Client: The target is a YhcH/YjgK/YiaL family protein from Enterobacterales, and the site is mainly a group of strands with neighboring loops.

The target sequence is: MITFNISQNCHSVDLITRILKHPCLSLDVLSNKATGKYTAEGEDWFYIISEGVTAESINNQAEFHKEYGDIQMVIQGIEMIEFSNLRPDREEINTQATAPDLFFIPAHQTQSKVILNEGDYAVFYPSEIHKPMCNTADGSHHVKKVVVKFPCKLFFEPTLSL

The starting nanobody is: QVQLVESGGGLVQAGGSLKVSCAASGRTFSSLSMAWFRQAPGKEREFVSGILRDGSSKYADSVKGRFTISRDNTKNTVSLQMDSLKPEDTAVYYCAASSGGLIVNKTPDDAHYWGQGTQVTVSS

Predicted starting complex, target first:
């Protein structure tokens, strides 16, 4: 997991920096764009602009992906994302959603937290468990956000040998 | 898991009204964002209306002012009241839900659960 603000370069990962420099992902452009699924010409990544209302953590689901990494950025509002430092274990119950490359893992404890303000983003690679759309300590927020999906070959299932 | 079942579709004359409903079971209904999509023959599935966790609503431009979405968290239902119906509103209407509390204008990629659909036919 990586977290930065769009106003600064993420010097540790060239791919993320290259994606976020694309003109379609500037906050001004995103703020004026309707919710929907979009592509960028000549790119192998796509992005989803969505709106919603955060809720208490118990009312959200922990999830992970196998084929795509996520760049989750707040366009407007405030979002808390819970996450785990553990990967899905083979013995943990998970359910594939009807949406492609989306797996729910509801019994997994997501005890780590990141708070995203406007222009803040978090990167979740395949296998990284996260629970988005959670309330902050100040309660519920309306959020406009983008999720950039980029192809990634980093998924693995660790053995239960911690 | 969430199961979604639509009802209330049928045949109605242009200028008439119809109400479609979607019953949800499984997860806590109040934690879902709910939406209606529709698909006319030979066309892509399109967003019609959505309702967020707090009851705030969104509408496609083509239906704004004619359609009203509502939710009843005690009955675990979302409904779409369709007034001033036009032949162009003829489609299969699908209920969709997201456990992440998000709504998008289109794409199955953002809906976590789908109903099987209900036919609405508007005759001229």
């Amino acid at each position: 997991m990586i977290t930065f603000n769009i106003s600064q370069n993420c010097h540790s990962v060239d791919l993320i920096t290259r994606i976020l420099k694309h003109p379609c992902l500037s906050l001004d452009v995103l703020s004026n764009k309707a919710t929907g699924k979009y592509t960028a010409e000549g790119e192998d990544w796509f992005y989803i602009i969505s709106e919603g209302v955060t809720a208490e953590s118990i009312n959200n689901q922990a999830e992970f992906h196998k084929e795509y990494g996520d760049i989750q950025m707040v366009i407007q509002g405030i979002e808390m994302i819970e996450f785990s430092n553990l990967r899905p274990d083979r013995e943990e119950i998970n359910t594939q959603a009807t949406a492609p490359d989306l797996f729910f893992i509801p019994a997994h404890q997501t005890q780590s937290k990141v708070i995203l303000n406007e222009g803040d983003y978090a990167v979740f690679y395949p296998s990284e468990i996260h629970k988005p759309m959670c309330n902050t300590a100040d309660g519920s927020h309306h959020v406009k956000k983008v999720v950039v999906k980029f192809p990634c070959k980093l998924f693995f299932e660790p053995t239960l040998s911690l | 898991q969430v199961q979604l079942v639509e009802s209330g579709g049928g045949l109605v004359q242009a200028g008439g009204s119809l109400k479609v409903s979607c019953a949800a079971s499984g997860r806590t209904f109040s934690s879902l964002s709910m939406a209606w999509f529709r698909q006319a023959p030979g066309k892509e599935r399109e967003f019609v209306s959505g309702i967020l966790r707090d009851g705030s609503s969104k509408y496609a431009d083509s239906v704004k002012g004619r359609f009203t979405i509502s939710r009843d968290n005690t009955k675990n239902t979302v409904s779409l009241q369709m007034d001033s119906l036009k032949p162009e509103d003829t489609a299969v209407y699908y209920c969709a839900a997201s456990s992440g509390g998000l709504i998008v204008n289109k794409t199955p990629d953002d809906a976590h659960y789908w109903g099987q659909g209900t036919q609405v036919t508007v005759s001229s």

How are its mutations judged?

Consultant: Structures and outcomes are both computed, not measured, with each mutation's effect inferred from the predicted interface. Numbering runs sequentially along each chain, without an antibody scheme.

Client: The first step is T107Y in CDR3, where the threonine rests against target Lys37.

Consultant: Predicted binding is essentially unchanged, so Thr107 stays. Tyrosine reaches target Gly36 as well as Lys37, but the extra contact seems to add little.

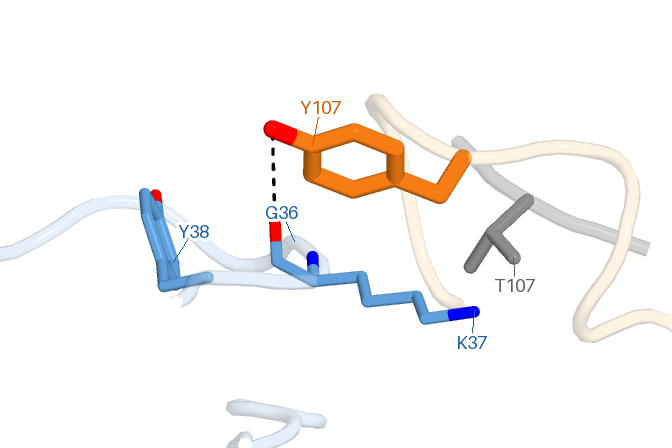
T107Y near target Gly36, Lys37 and Tyr38, with the old side chain gray, the new orange and the target blue. In every panel, a dashed line is a polar contact in that particular model; the description keeps to bonds found in a majority of the models.

Client: What about G101Y, L102K and D109Y in CDR3? Gly101 shares a backbone hydrogen bond with target Val53, Leu102 nestles against target Ser50, Glu51, Met133 and Lys145, and Asp109 forms a salt bridge with target Lys37.

Consultant: Predicted binding is greatly reduced, and the nanobody cannot be placed reliably. Added bulk and altered charge could both matter, but this step cannot separate them.

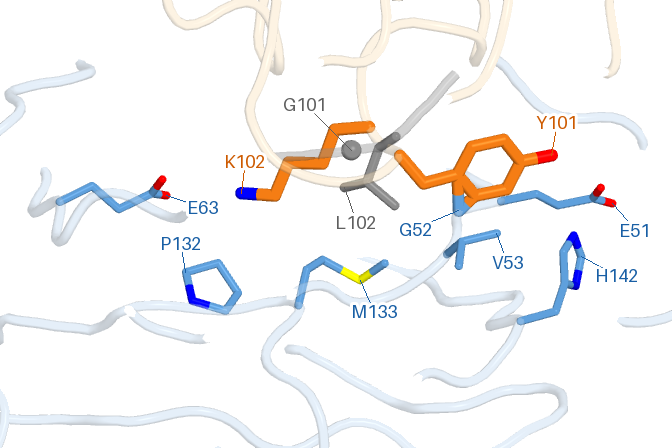
L102K and G101Y near target Glu51, Val53 and Met133.

Client: And L102H alone, replacing that same leucine beside target Met133?

Consultant: This is computed to be strongly unfavorable, with no dependable binding arrangement. The spot probably suits an aliphatic side chain better than a polar ring.

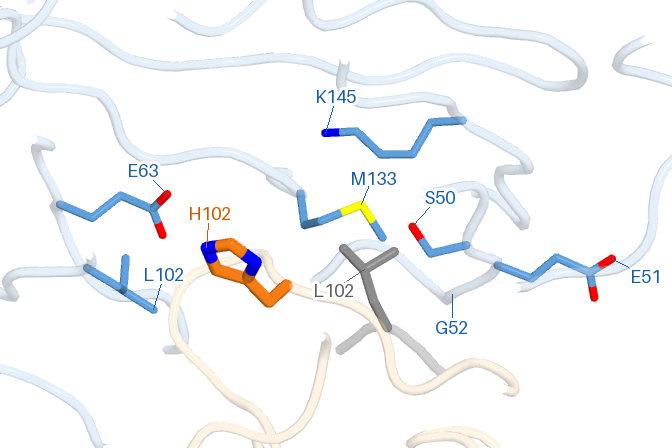
L102H overlaid on the earlier pose, near target Ser50, Glu51, Met133 and Lys145.

Client: Next come D110L, A111Q and H112I in CDR3. Asp110 and Ala111 only graze the target, while His112 touches target Leu102 and Phe104 and hydrogen-bonds through its backbone to target Thr98.

Consultant: Together they are expected to reduce affinity. The nanobody sits differently, with Leu110 against target Phe46 and Ile48 and the other two making no lasting contact. The new hydrophobic contacts may not repay those lost.

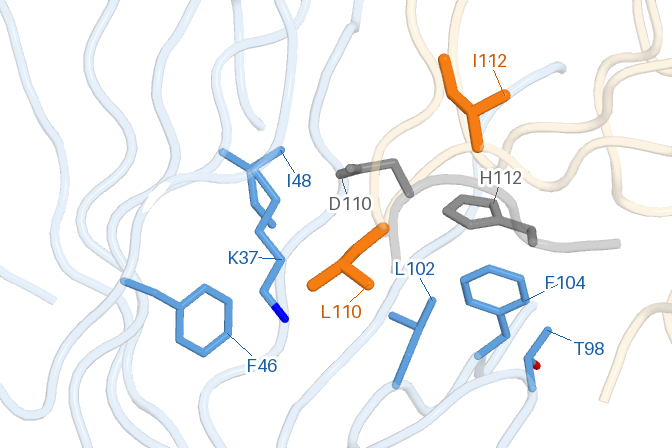
D110L and H112I with target Phe46, Ile48, Thr98 and Phe104.

Client: What does G100F do? This CDR3 glycine just brushes target Met133.

Consultant: Predicted binding is reduced, although the ring meets target Glu63, Phe104, Pro132 and Met133. It may cover the charged glutamate without offering a polar partner.

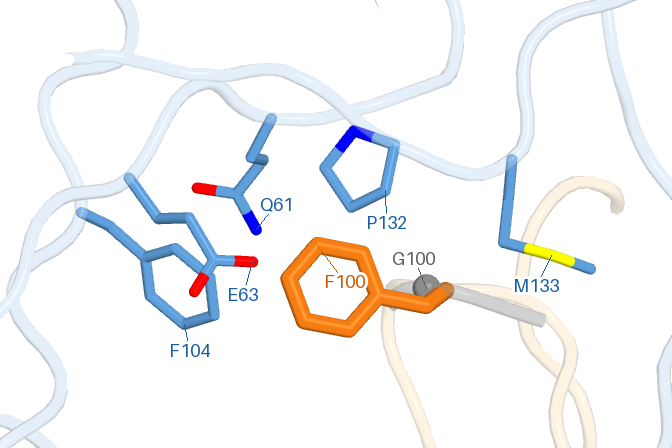
G100F among target Glu63, Phe104, Pro132 and Met133.

Client: And G100R, at the same lightly engaged glycine?

Consultant: Predicted binding is improved, and this becomes the working design. Arg100 forms a salt bridge with target Glu63 and touches target Leu102. Given the phenylalanine result, complementary charge probably matters more than filling space.

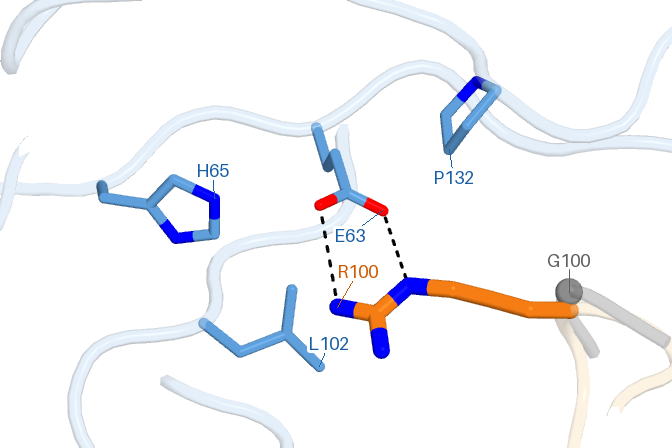
G100R near target Glu63, His65 and Leu102.

Client: With Arg100 in place, T107Y returns. Thr107 now has no consistent target contact.

Consultant: Expected affinity stays about level, so the mutation is left out. Tyrosine leans on target Lys37, suggesting that this position tolerates a ring without needing one.

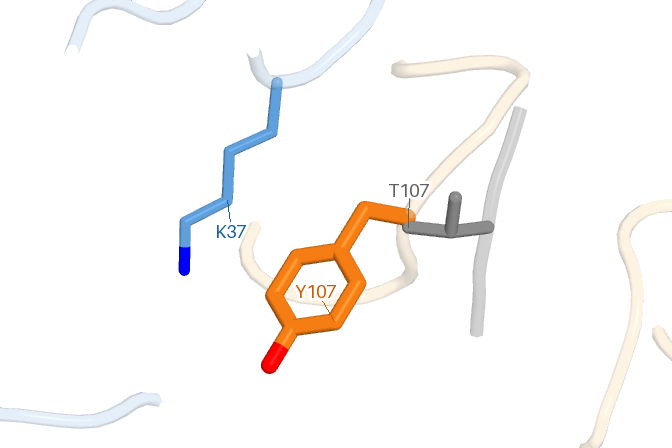
T107Y beside target Lys37.

Client: How about R53S in CDR2? Arg53 lies against target Val53 and Ala55, hydrogen-bonding to that valine's backbone and to target Asn60.

Consultant: The change is computed to be unfavorable. Serine scarcely reaches target Val53 and is probably too short to maintain those bonds.

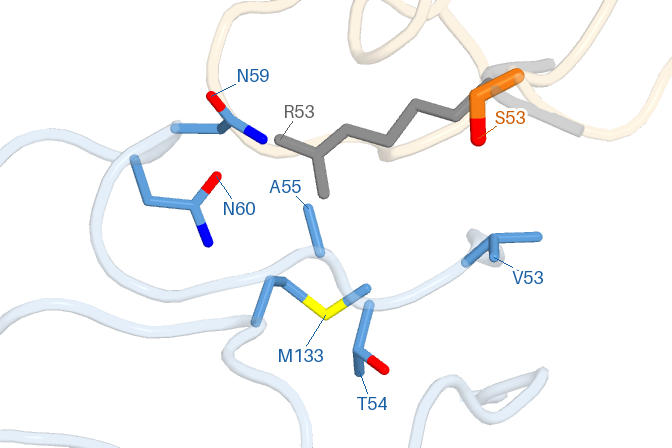
R53S near target Val53, Ala55 and Asn60.

Client: In CDR1, R27A replaces an arginine that touches target Gln61.

Consultant: Predicted binding is about the same, and Arg27 stays. Alanine makes no persistent contact, so the arginine's contact appears dispensable.

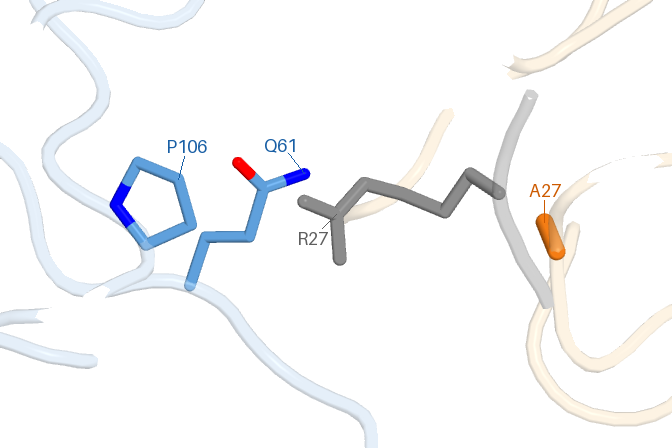
R27A near target Gln61 and Pro106.

Client: What if R27T, R53N and H112K come together? Arg27 touches target Gln61, Arg53 bonds to target Val53 and Asn60, and His112 rests on target Phe104.

Consultant: Expected affinity drops sharply, and no trustworthy pose emerges. Losing Arg53 plausibly contributes, given the serine result, but the other mutations may too.

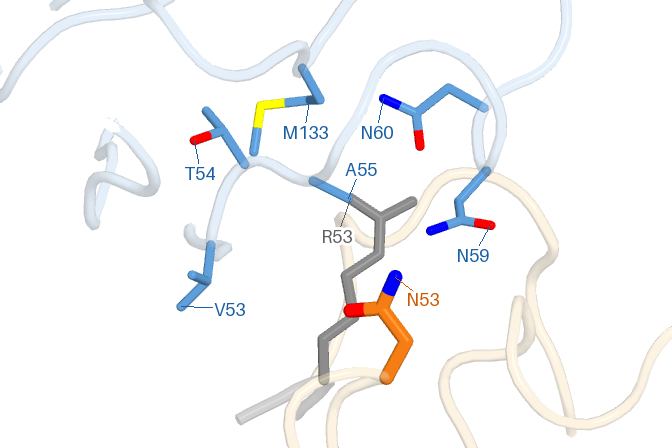
R53N near target Val53, Ala55 and Asn60.

Client: Then D54Y in CDR2? The aspartate contacts target Val53 and hydrogen-bonds to target His142.

Consultant: Predicted binding is greatly reduced. The placement becomes too uncertain to assign contacts, though a bulky ring may fit poorly where a short polar group sat.

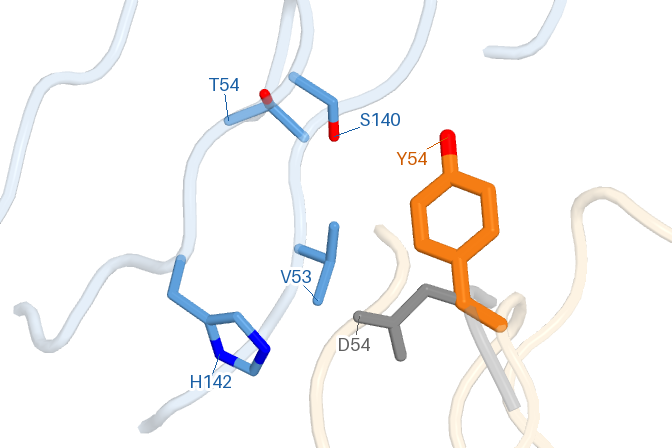
D54Y near target Val53, Ser140 and His142.

Client: Back in CDR3, S99L replaces a serine that hydrogen-bonds to target Gln61 and touches target Phe104.

Consultant: This is expected to enhance affinity, so Leu99 joins Arg100 in the working design. Leucine lies against both target residues, and nonpolar contact with the phenylalanine probably outweighs the lost hydrogen bond.

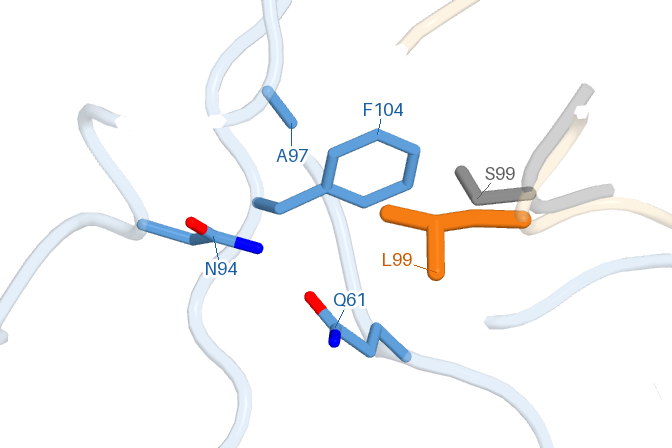
S99L beside target Gln61 and Phe104.

Client: What about H112D? His112 now touches target Ala97 and Phe104 and shares a backbone hydrogen bond with target Thr98.

Consultant: Predicted binding is reduced. Of those contacts, aspartate keeps only Phe104, and a carboxylate is probably a poorer neighbor for that ring.

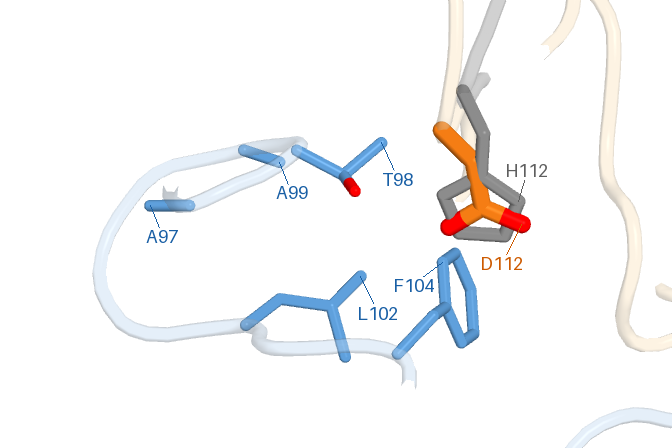
H112D near target Ala97, Thr98 and Phe104.

Client: G101S adds a small side chain where the binder's backbone pairs with target Val53.

Consultant: That is computed to be highly unfavorable. The backbone bond survives, but binder Arg53 loses its hold on target Val53 and Asn60 and bonds to the backbone of target Thr54 instead. Even serine may crowd the arginine out of place.

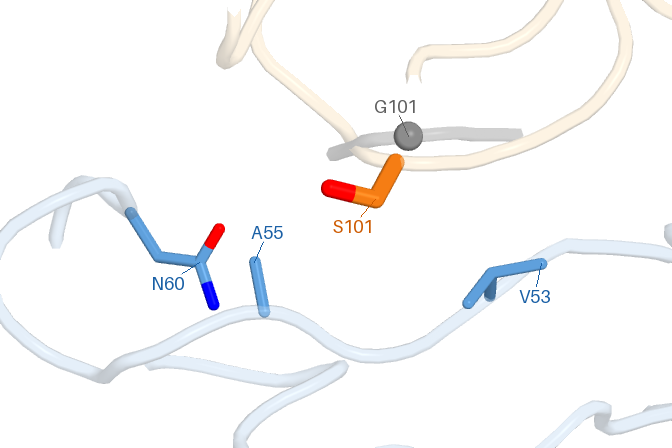
G101S near target Val53, Ala55 and Asn60.

Client: And L102G? Here the binder's leucine contacts target Ser50, Glu51 and Met133.

Consultant: Predicted binding falls steeply. The nanobody shifts, with Gly102 bonding to the backbone of target Val53 and binder Ile103 moving onto target Ser50 and Met133. The leucine probably anchors the loop in register.

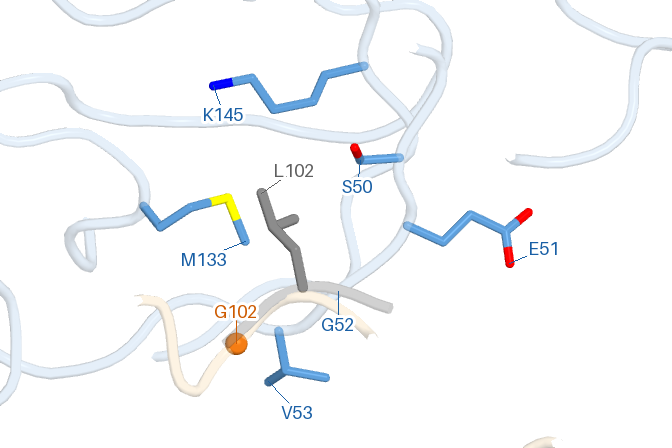
L102G near target Ser50, Val53 and Met133.

Client: How do L52F in CDR2 and V104T and K106N in CDR3 fare together? Leu52 touches target Gly52 and Val53, Val104 touches target Gly36, Ile48 and Ser50, and Lys106 skims target Thr35, Gly36 and Tyr38.

Consultant: The combination is computed to be favorable, and all three enter the working design. Phe52 extends its contacts to target Glu51 and His142, Thr104 hydrogen-bonds to target Ser50, and Asn106 bonds to the backbone of target Thr35. Broader packing and new polar pairings may both help, but no single mutation can be credited.

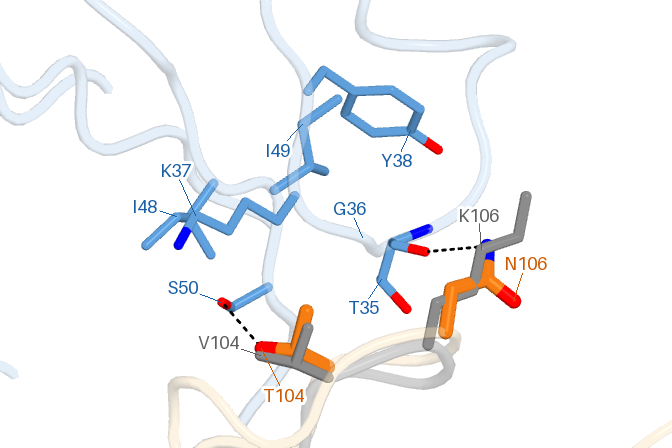
V104T and K106N near target Thr35, Gly36 and Ser50.

Client: Which design is best overall?

Consultant: The one carrying L52F, S99L, G100R, V104T and K106N. Its predicted binding is greatly improved over the start, and its interface is modelled with confidence.

Its sequence is: QVQLVESGGGLVQAGGSLKVSCAASGRTFSSLSMAWFRQAPGKEREFVSGIFRDGSSKYADSVKGRFTISRDNTKNTVSLQMDSLKPEDTAVYYCAASLRGLITNNTPDDAHYWGQGTQVTVSS

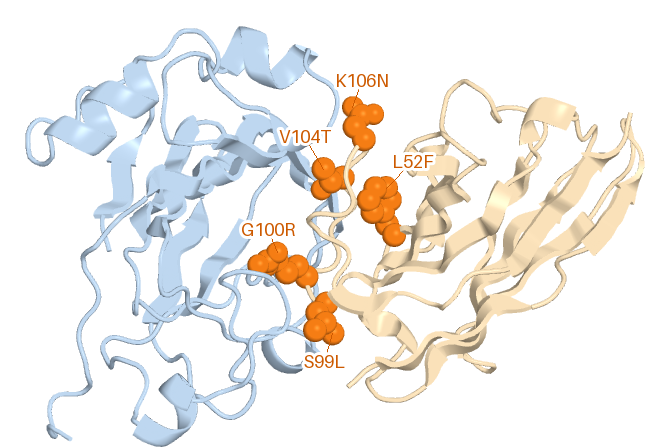
The final complex, with the target pale blue, the binder pale orange and mutated side chains as orange spheres.

Client: So what does this target want from a binder?

Consultant: The predictions favor a CDR3 whose backbone pairs with target Glu51 and Val53, with glycine at binder position 101 and leucine at 102. Beside these, they favor a positive Arg100 for target Glu63 and a nonpolar Leu99 for target Phe104. In CDR2, they favor keeping the long, hydrogen-bonding Arg53 and the small Asp54. Binder Phe52, Thr104 and Asn106 are supported as a set, while positions 27 and 107 appear tolerant.

On the binder, the predictions argue against aromatic replacements at 54 or 100, a side chain at 101, polar residues or glycine at 102, a shorter residue at 53 and a negative charge at 112.